# An antibody Fv against phage tail protein E

The starting design is an antibody Fv, made of heavy-chain (HC) and light-chain (LC) variable domains, set against phage tail protein E from Desulfovibrio.

Target sequence: MEPIVIKLTVPLTHGAETITELRITRRPTAGDLRGVKISELTFDDIITVASRLVALPPSVLNTMDLSDFTELSGVIGAFFGSGQPTGMTL

Starting design: VH: EVQLVQSGAEVKKPGESLKISCKASGYTSTPDFIGWVRQMPGKGLEWMGIILPYWSVARYSPSFQGQVTISADKSISTAYLQWSSLKASDTAMYYCARGKNLLSPYDYWGQGTLVTVSS VL: DIQMTQSPSSLSASVGDRVTITCQASQDVIFKLNWYQQKPGKAPKLLIYDADKLQTGVPSRFSGSGSGTDFTLTISSLQPEDIATYYCQQASFSFGITFGQGTKVEIK

Predicted complex (target, then binder):
């Protein structure tokens, strides 16, 4: 249906394109978590999941303004269920 | 302005089911998350979970996983909190609250729904 | 698990007094720290977000400070309408959301 749209406060550059918003068009699948340790999520793990969901390379997402990345992370964080071991870190 | 209007107070017996609601209004185009917070009589605030209604994606506090169901109907901008079998210990005030995402503060709150479960 | 411990659990102060409430996290991890006010019989209300940012419409006598595991809410000059219970709250990717146990503030 309608995508989740995150308006960027600082646009991204990908090749010749300027990106002013991120669009999450689907729920994550098991494949989106491939290589990701849910119990010990790292910054790189969050970038990995985010890049799969918004279809942008990690190298582009690594240039995000921190406030924009925090908003994206907050949206993605809802997909990780309860029952995970305590002590996971971002 | 965002407003959250919750369903009315409930008086129930142990073992009965219950579904309470939180209707959001005043939204524009930004998707909002709805959190559920329990406050037992004379006690503090306890986070139960959060839902993104548009996608029906919910995350539960470990303390409440399997104890309640958080759901939503995006067509009427309503989130729900549901018990299949109430216990006396479920007697509490239940608030819904809005945030932009999991990491955002709750900047709008519903008026609360008092649930009383007694034999 | 991350626990948020507030001190004191309750206090009484006179109108005009400076009031300080502390909140301590059980783990030194990255999280967002917010403060809420709940007046008797009312829903909670956001006061301070991101440790030190004042929410719109909140009087300037309220302020927040702190980082890491130790955070403080300050009321520079207590008013009668500030009778309430105050809660700190962490939000993090790893732990979701946790509230402190609350601090009840009363007027002498």
């Amino acid at each position: 249906m309608e995508p989740i749209v995150i308006k960027l406060t600082v646009p991204l550059t990908h090749g010749a394109e300027t990106i002013t918003e991120l669009r999450i068009t689907r729920r994550p699948t098991a494949g989106d978590l491939r290589g990701v340790k849910i119990s010990e999520l790292t910054f790189d793990d969050i970038i990995t999941v985010a890049s799969r969901l918004v279809a942008l390379p990690p190298s582009v997402l690594n240039t995000m303004d921190l406030s924009d990345f925090t908003e994206l992370s907050g949206v993605i964080g809802a997909f990780f269920g309860s029952g995970q071991p305590t002590g996971m870190t971002l | 302005e965002v407003q959250l209007v919750q369903s009315g107070a409930e008086v129930k017996k142990p073992g009965e089911s219950l579904k309470i609601s939180c209707k959001a209004s005043g939204y524009t185009s930004t998707p909002d998350f709805i959190g559920w917070v329990r406050q037992m009589p004379g006690k503090g605030l306890e986070w139960m979970g959060i839902i993104l209604p548009y996608w029906s994606v919910a995350r539960y506090s470990p303390s409440f996983q399997g104890q309640v169901t958080i759901s939503a109907d995006k067509s009427i901008s309503t989130a729900y909190l549901q018990w299949s079998s109430l216990k006396a210990s479920d007697t509490a005030m239940y608030y819904c609250a809005r945030g932009k995402n999991l990491l955002s503060p709750y900047d709008y709150w519903g008026q609360g729904t008092l649930v009383t479960v007694s034999s | 698990d991350i626990q948020m411990t507030q001190s004191p659990s309750s206090l009484s102060a006179s109108v005009g007094d400076r009031v300080t409430i502390t909140c301590q996290a059980s783990q030194d991890v990255i999280f967002k720290l917010n403060w809420y006010q709940q007046k008797p019989g009312k829903a909670p209300k956001l006061l301070i977000y991101d440790a030190d940012k004042l929410q719109t419409g909140v009087p300037s006598r309220f302020s927040g400070s702190g980082s890491g595991t130790d955070f403080t809410l300050t009321i520079s000059s207590l008013q009668p309408e500030d009778i309430a219970t105050y809660y700190c709250q962490q939000a993090s990717f790893s732990f979701g959301i946790t509230f402190g146990q609350g601090t009840k503030v009363e007027i002498k």

Numbering runs sequentially along each chain. The structures and binding effects here are all model predictions, and experiments might show something different.

The Fv sits over the target helix that includes S73 to F79. In CDR-H3, HC N101, L102 and L103 gather around target G74, while HC F33 rests on target V75 and A78. CDR-H2 spreads toward the strands, with HC W55 against target I4 and I24 through R27, and HC R59 hydrogen bonds to the backbone of target G77 and F80. LC F93 fills a hydrophobic patch around target L41, I46, I76 and F80.

Each variant is built from and compared with the parent sequence, meaning the best design so far.

## The loops around the target helix

HC L102D + LC F93S + LC F95V is predicted to diminish binding. In the parent, HC L102 lies over target G74 and G77 and shares a backbone hydrogen bond with G74, LC F93 fills its patch, and LC F95 has no lasting contact. The variant cannot be placed reliably. Polar side chains at two nonpolar contacts are a plausible cause, though their effects cannot be separated.

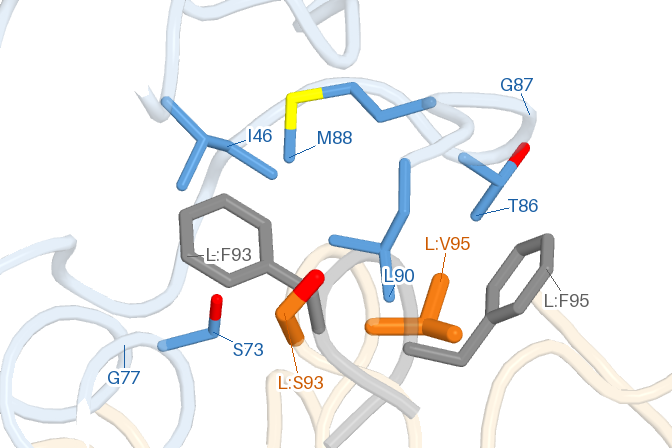
LC F93S and F95V overlaid on the parent's pose near target I46, G77 and M88, with old side chains gray, new ones orange and target residues blue. Only one of the repeated predictions is pictured each time, with dashes for its possible hydrogen bonds; the text follows the consensus of the predictions, so the two can differ.

With HC F33Y + HC L103Y + LC F95L, computed binding goes down. The first tyrosine adds a hydroxyl where HC F33 meets target V75 and A78, and the second brings a ring where HC L103 meets target S73 and G74. Crowding against the helix is possible, but the variant's pose is too uncertain to tell.

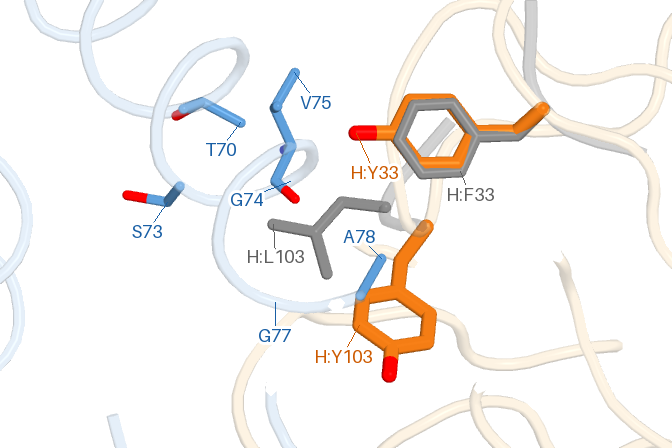
HC F33Y and L103Y overlaid on the parent's pose beside target S73, G74, V75 and A78.

HC A58M + HC L102S is predicted to impair binding, and no dependable pose emerges. HC A58 only grazes target A78, whereas HC L102 covers target G74 and G77. Glycines leave a helix backbone exposed, and serine probably covers that flat surface less well than leucine, although the methionine may also matter.

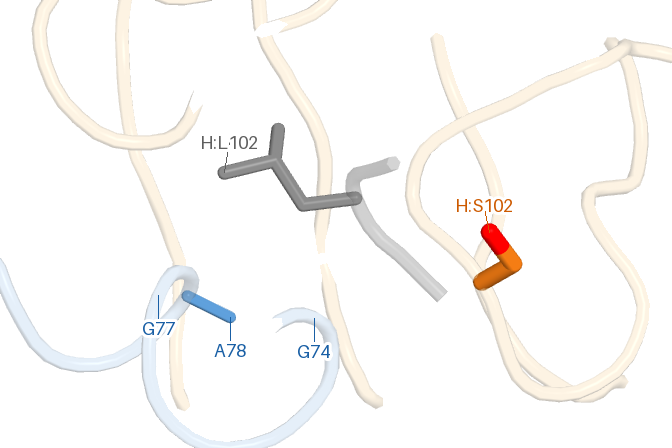
HC L102S overlaid on the parent's pose at target G74, G77 and A78.

## Aromatic side chains in CDR-L3 and CDR-H2

LC F93L alone is predicted to diminish binding. The phenylalanine spans target L41, I46, I76, G77 and F80, and with leucine the pose becomes uncertain. Leucine is hydrophobic too, so the ring's reach and shape seem to matter in this parent.

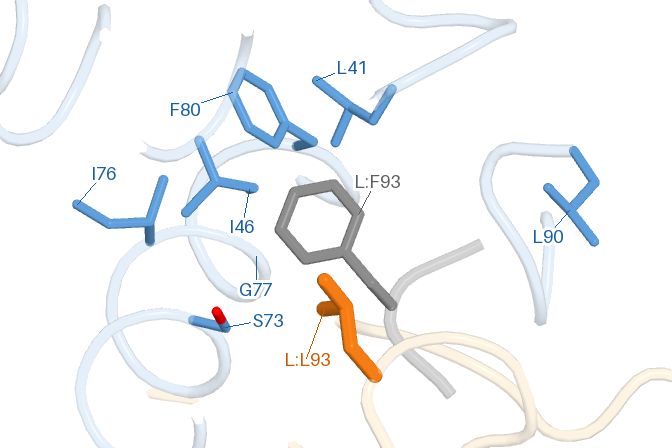
LC F93L among target L41, I46, I76 and F80.

Computed binding also goes down with HC W55F. Tryptophan lies across target I4, I24, T25, R26 and R27, and the phenylalanine variant has no well-defined placement. The smaller ring presumably covers less of this broad surface and lacks the indole's hydrogen-bond donor.

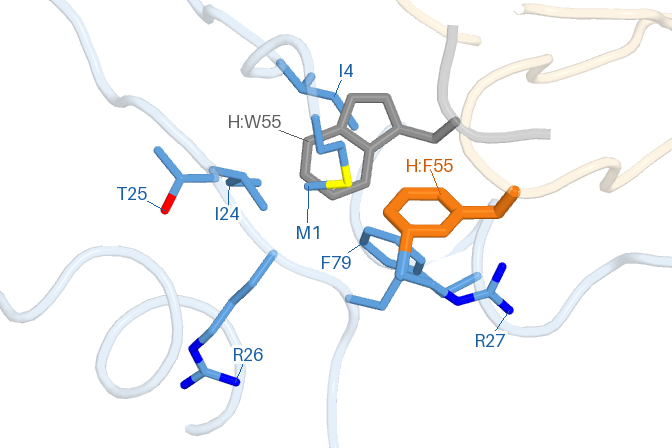
HC W55F beside target I4, I24 and R27.

LC F95L is predicted to impair binding. LC F95 has no persistent contact with the target and the variant's pose is unresolved, so the contacts offer no explanation.

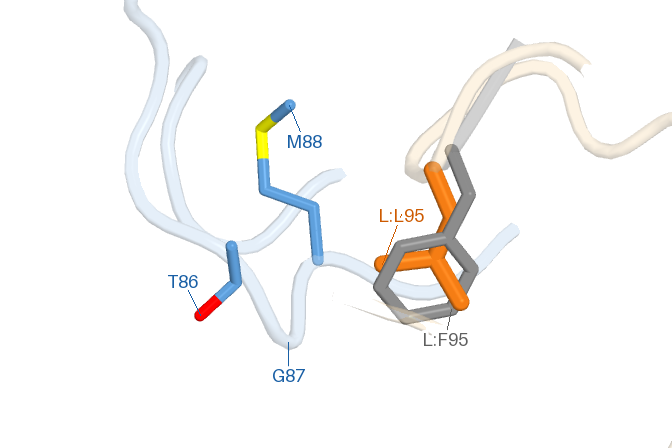
LC F95L overlaid on the parent's pose near target T86, G87 and M88.

For LC F95H, computed binding again goes down, with no reliable pose. A more polar ring replaces one that holds no steady contact, so any effect may be indirect, perhaps through the shape of CDR-L3.

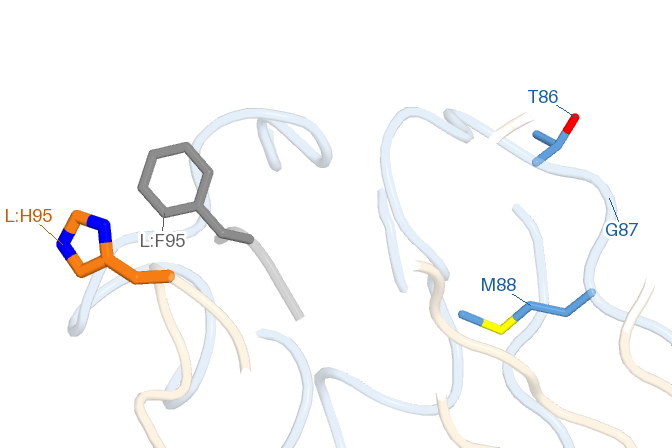
LC F95H near target T86, G87 and M88.

## From the helix to the loop at target L41

HC V57E + HC N101Y + LC F93N is predicted to diminish binding. In the parent, HC V57 touches target R27 and F79, and HC N101 touches target G74 and V75. The variant cannot be placed with confidence. Glutamate might pair with target R27, but it also puts charge beside F79, while asparagine at LC 93 removes the ring from its hydrophobic patch.

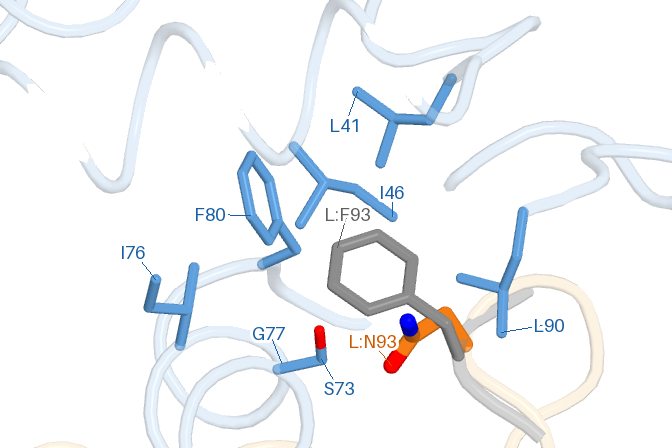
LC F93N overlaid on the parent's pose among target L41, I46, I76 and F80.

HC N101V + LC S94D is predicted to impair binding and leaves the pose unsettled. Valine removes a hydrogen-bonding amide beside target G74 and V75. Aspartate replaces a serine with no steady contact, adding negative charge near target E40. Either could be costly.

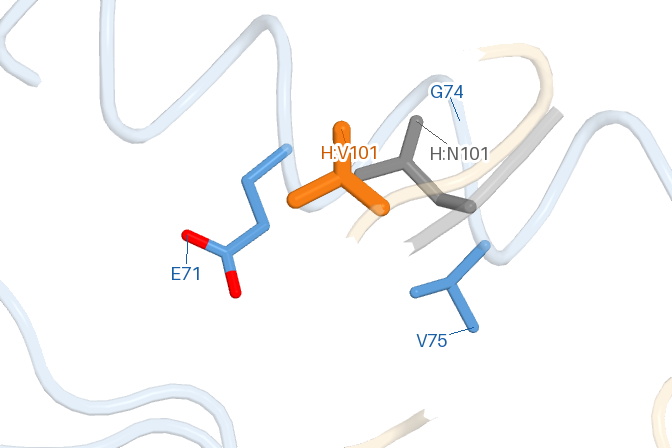
HC N101V overlaid on the parent's pose near target E71, G74 and V75.

HC K100R + LC S94N is predicted to boost binding greatly. Neither original residue holds a steady contact. Now HC R100 forms a salt bridge with target E71, HC N101 gains a hydrogen bond to that same glutamate, and LC N94 hydrogen bonds to the backbone of target L41. Arginine's broad guanidinium suits a carboxylate, and asparagine reaches farther than serine, so both may contribute. This variant becomes the parent sequence.

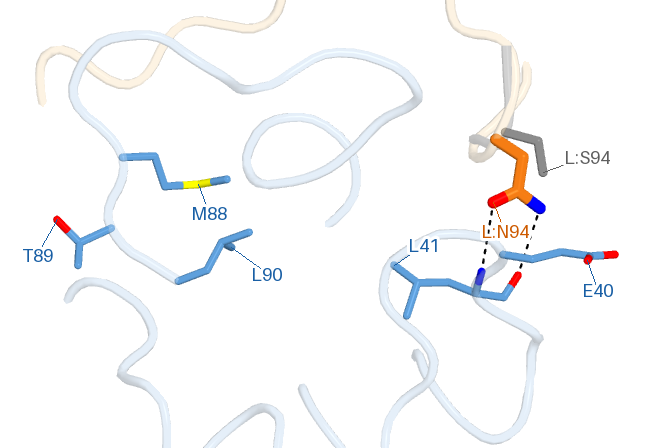
LC S94N beside target E40 and L41.

## CDR-H2 at the end of the helix

With HC V57L + HC R59L, computed binding goes down sharply and the pose is no longer dependable. In the parent, HC V57 rests on target F79, while HC R59 lies along target A78 and F80 and hydrogen bonds to the backbone of G77 and F80. Carbonyls at a helix end welcome a positive donor, which leucine cannot supply. That is a likely cause, though neither mutation is isolated.

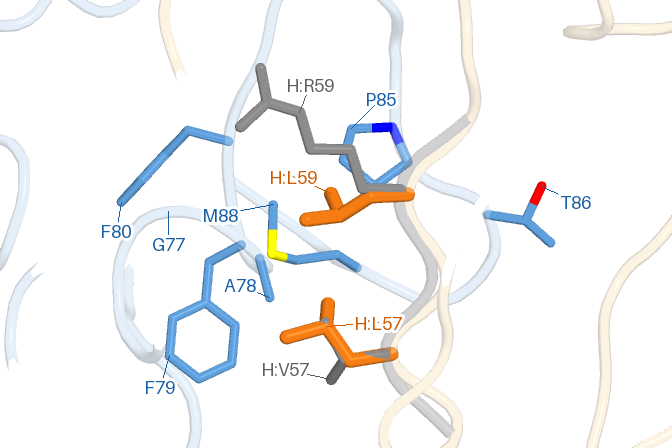
HC V57L and R59L overlaid on the parent's pose near target G77, A78, F79 and F80.

HC V57A is predicted to diminish binding. Alanine still touches target F79, but HC R59 stops packing against target F80. Valine's extra bulk may both fill this spot and support the nearby arginine.

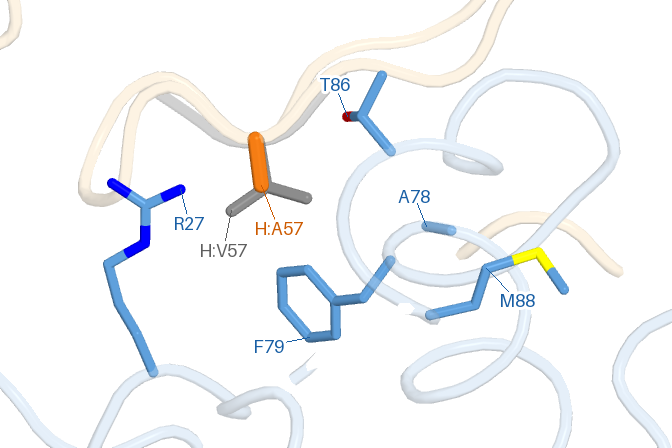
HC V57A near target R27, A78 and F79.

## CDR-L3 and the flanking contacts

LC F93L + LC I97S leaves computed binding about the same. Leucine keeps target L41 and I46 but loses S73, I76, G77 and F80, and LC 97 has no steady contact either way. Meanwhile HC L102 picks up target A78, and LC N94 settles against target L41. These gains or the parent's added polar bonds may cushion the loss of the ring, and the serine's role is unknown. The parent sequence stays.

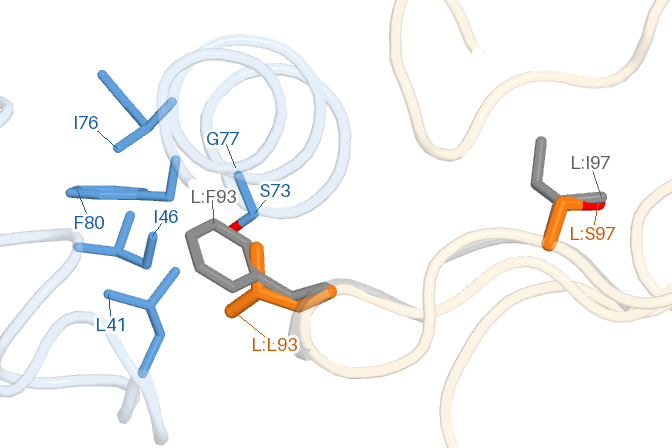
LC F93L and I97S with target L41, I46, I76 and F80.

HC S56A + LC N94L is predicted to impair binding. HC 56 only brushes the target before and after. LC L94 gives up the hydrogen bond to target L41 and merely skims target S39. HC F33 gains target V75, but HC Y54 loses its packing with target E2 and HC R59 with target A78. The missing hydrogen bond is a reasonable suspect.

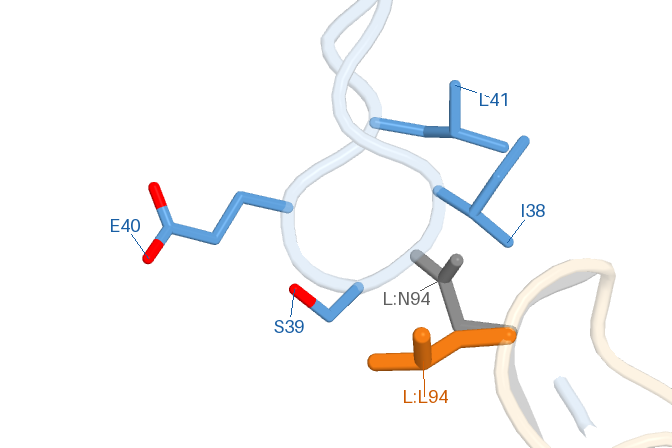
LC N94L beside target S39, E40 and L41.

For HC S56V + HC L103T, computed binding goes down steeply, with no trustworthy pose. HC S56 skims target R27, T86 and G87, and HC L103 rests on target S73 and G74. Threonine may be too short to cover the helix, or the branched valine may distort CDR-H2.

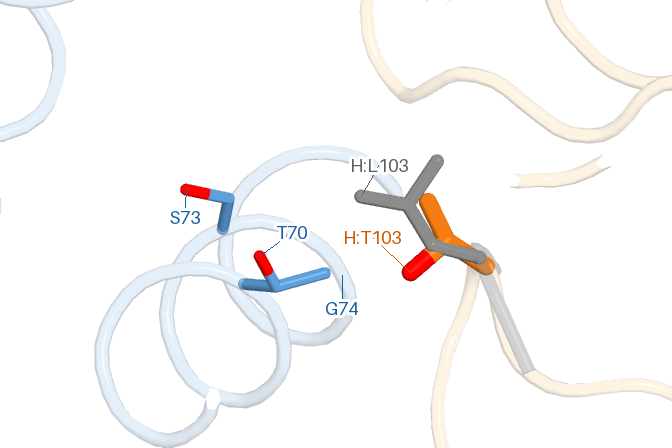
HC L103T overlaid on the parent's pose near target T70, S73 and G74.

## The rim of the interface

HC A58I + LC I30F + LC F95H is predicted to improve binding. HC 58 still only grazes target A78, and neither LC position holds a steady contact. The gains appear next door, as HC V57 reaches target A78 and LC F31 meets target L66, suggesting that the loops shift. No single mutation can take credit, and LC F95H alone is unfavorable in the starting design. All three pass into the new parent sequence.

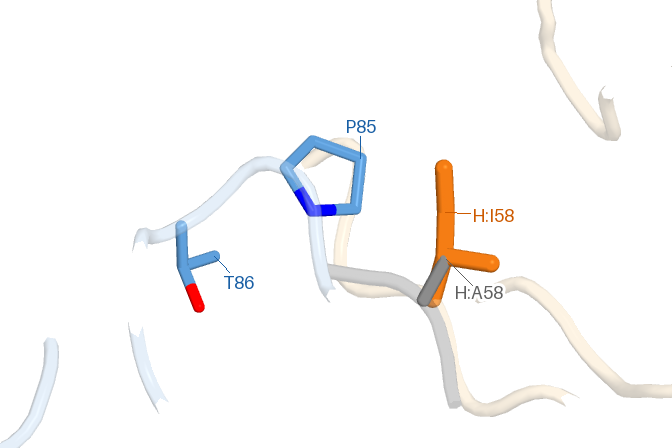
HC A58I near target P85 and T86.

With HC F33L + HC I58F, computed binding goes down. HC F58 lies against target S82 and G83 and hydrogen bonds to S82 through its backbone. However, HC L33 loses target A78, which HC I50 now touches, HC L52 leaves target I4, and HC Q65 loses its bond to target S82. The new contacts on the target loop apparently fail to offset these losses.

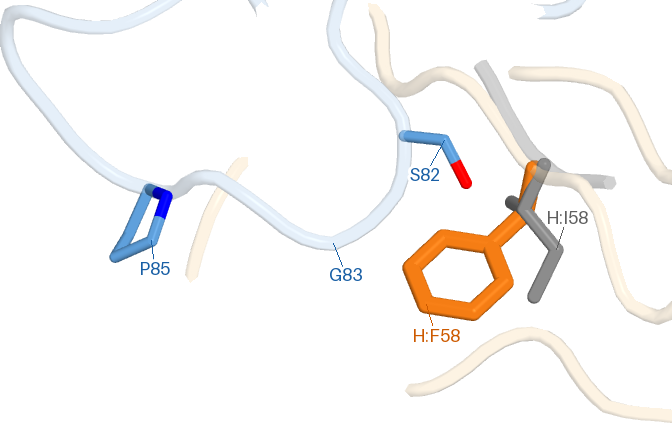
HC I58F beside target S82, G83 and P85.

HC Y54S is predicted to boost binding. Tyrosine leans on target E2, whereas serine has no steady contact. HC P31 also leaves target I4, and the bond from HC Q65 to target S82 disappears. These losses do not explain the gain, though a smaller side chain might let neighboring HC W55 settle better. The mutation is kept.

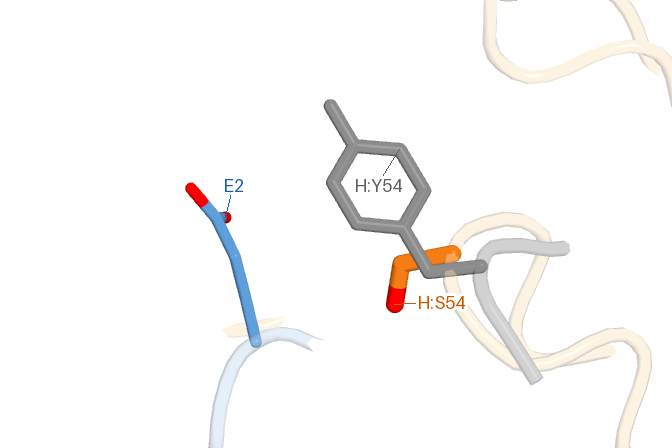
HC Y54S beside target E2.

## What the target wants from a binder

The best design carries HC Y54S + A58I + K100R and LC I30F + S94N + F95H. It is predicted to improve binding greatly over the start, and its interface is modelled with confidence.

Final design: VH: EVQLVQSGAEVKKPGESLKISCKASGYTSTPDFIGWVRQMPGKGLEWMGIILPSWSVIRYSPSFQGQVTISADKSISTAYLQWSSLKASDTAMYYCARGRNLLSPYDYWGQGTLVTVSS VL: DIQMTQSPSSLSASVGDRVTITCQASQDVFFKLNWYQQKPGKAPKLLIYDADKLQTGVPSRFSGSGSGTDFTLTISSLQPEDIATYYCQQASFNHGITFGQGTKVEIK

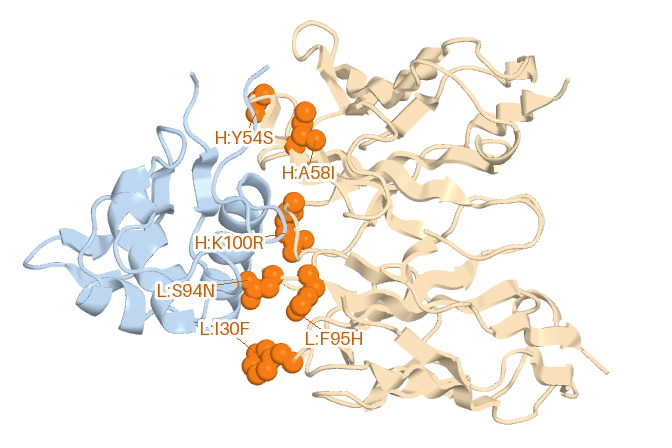
The whole final complex, with the target pale blue, the binder pale orange and side chains that differ from the start as orange spheres.

The predictions favor nonpolar cover for the target helix, with leucines at HC 102 and 103 around target G74, and HC F33 and V57 at target A78. They favor tryptophan at HC 55, which in the final design spreads from the target's N-terminus to R27 and F79 and hydrogen bonds to the E2 backbone. The patch around target L41 and I46 suits phenylalanine at LC 93, with leucine tolerated in one context.

Around this core, the predictions favor well-placed polar groups: HC R100 and N101 at target E71, HC R59 at the helix end, and LC N94 at the backbone of target L41. At HC 54, serine is preferred to tyrosine.

They argue against shrinking HC W55 or V57. With less certainty, because those mutations come in combinations, they also disfavor polar replacements at HC 102, HC 103 and LC 93, and hydrophobic replacements for the hydrogen-bonding residues at HC 59, HC 101 and LC 94.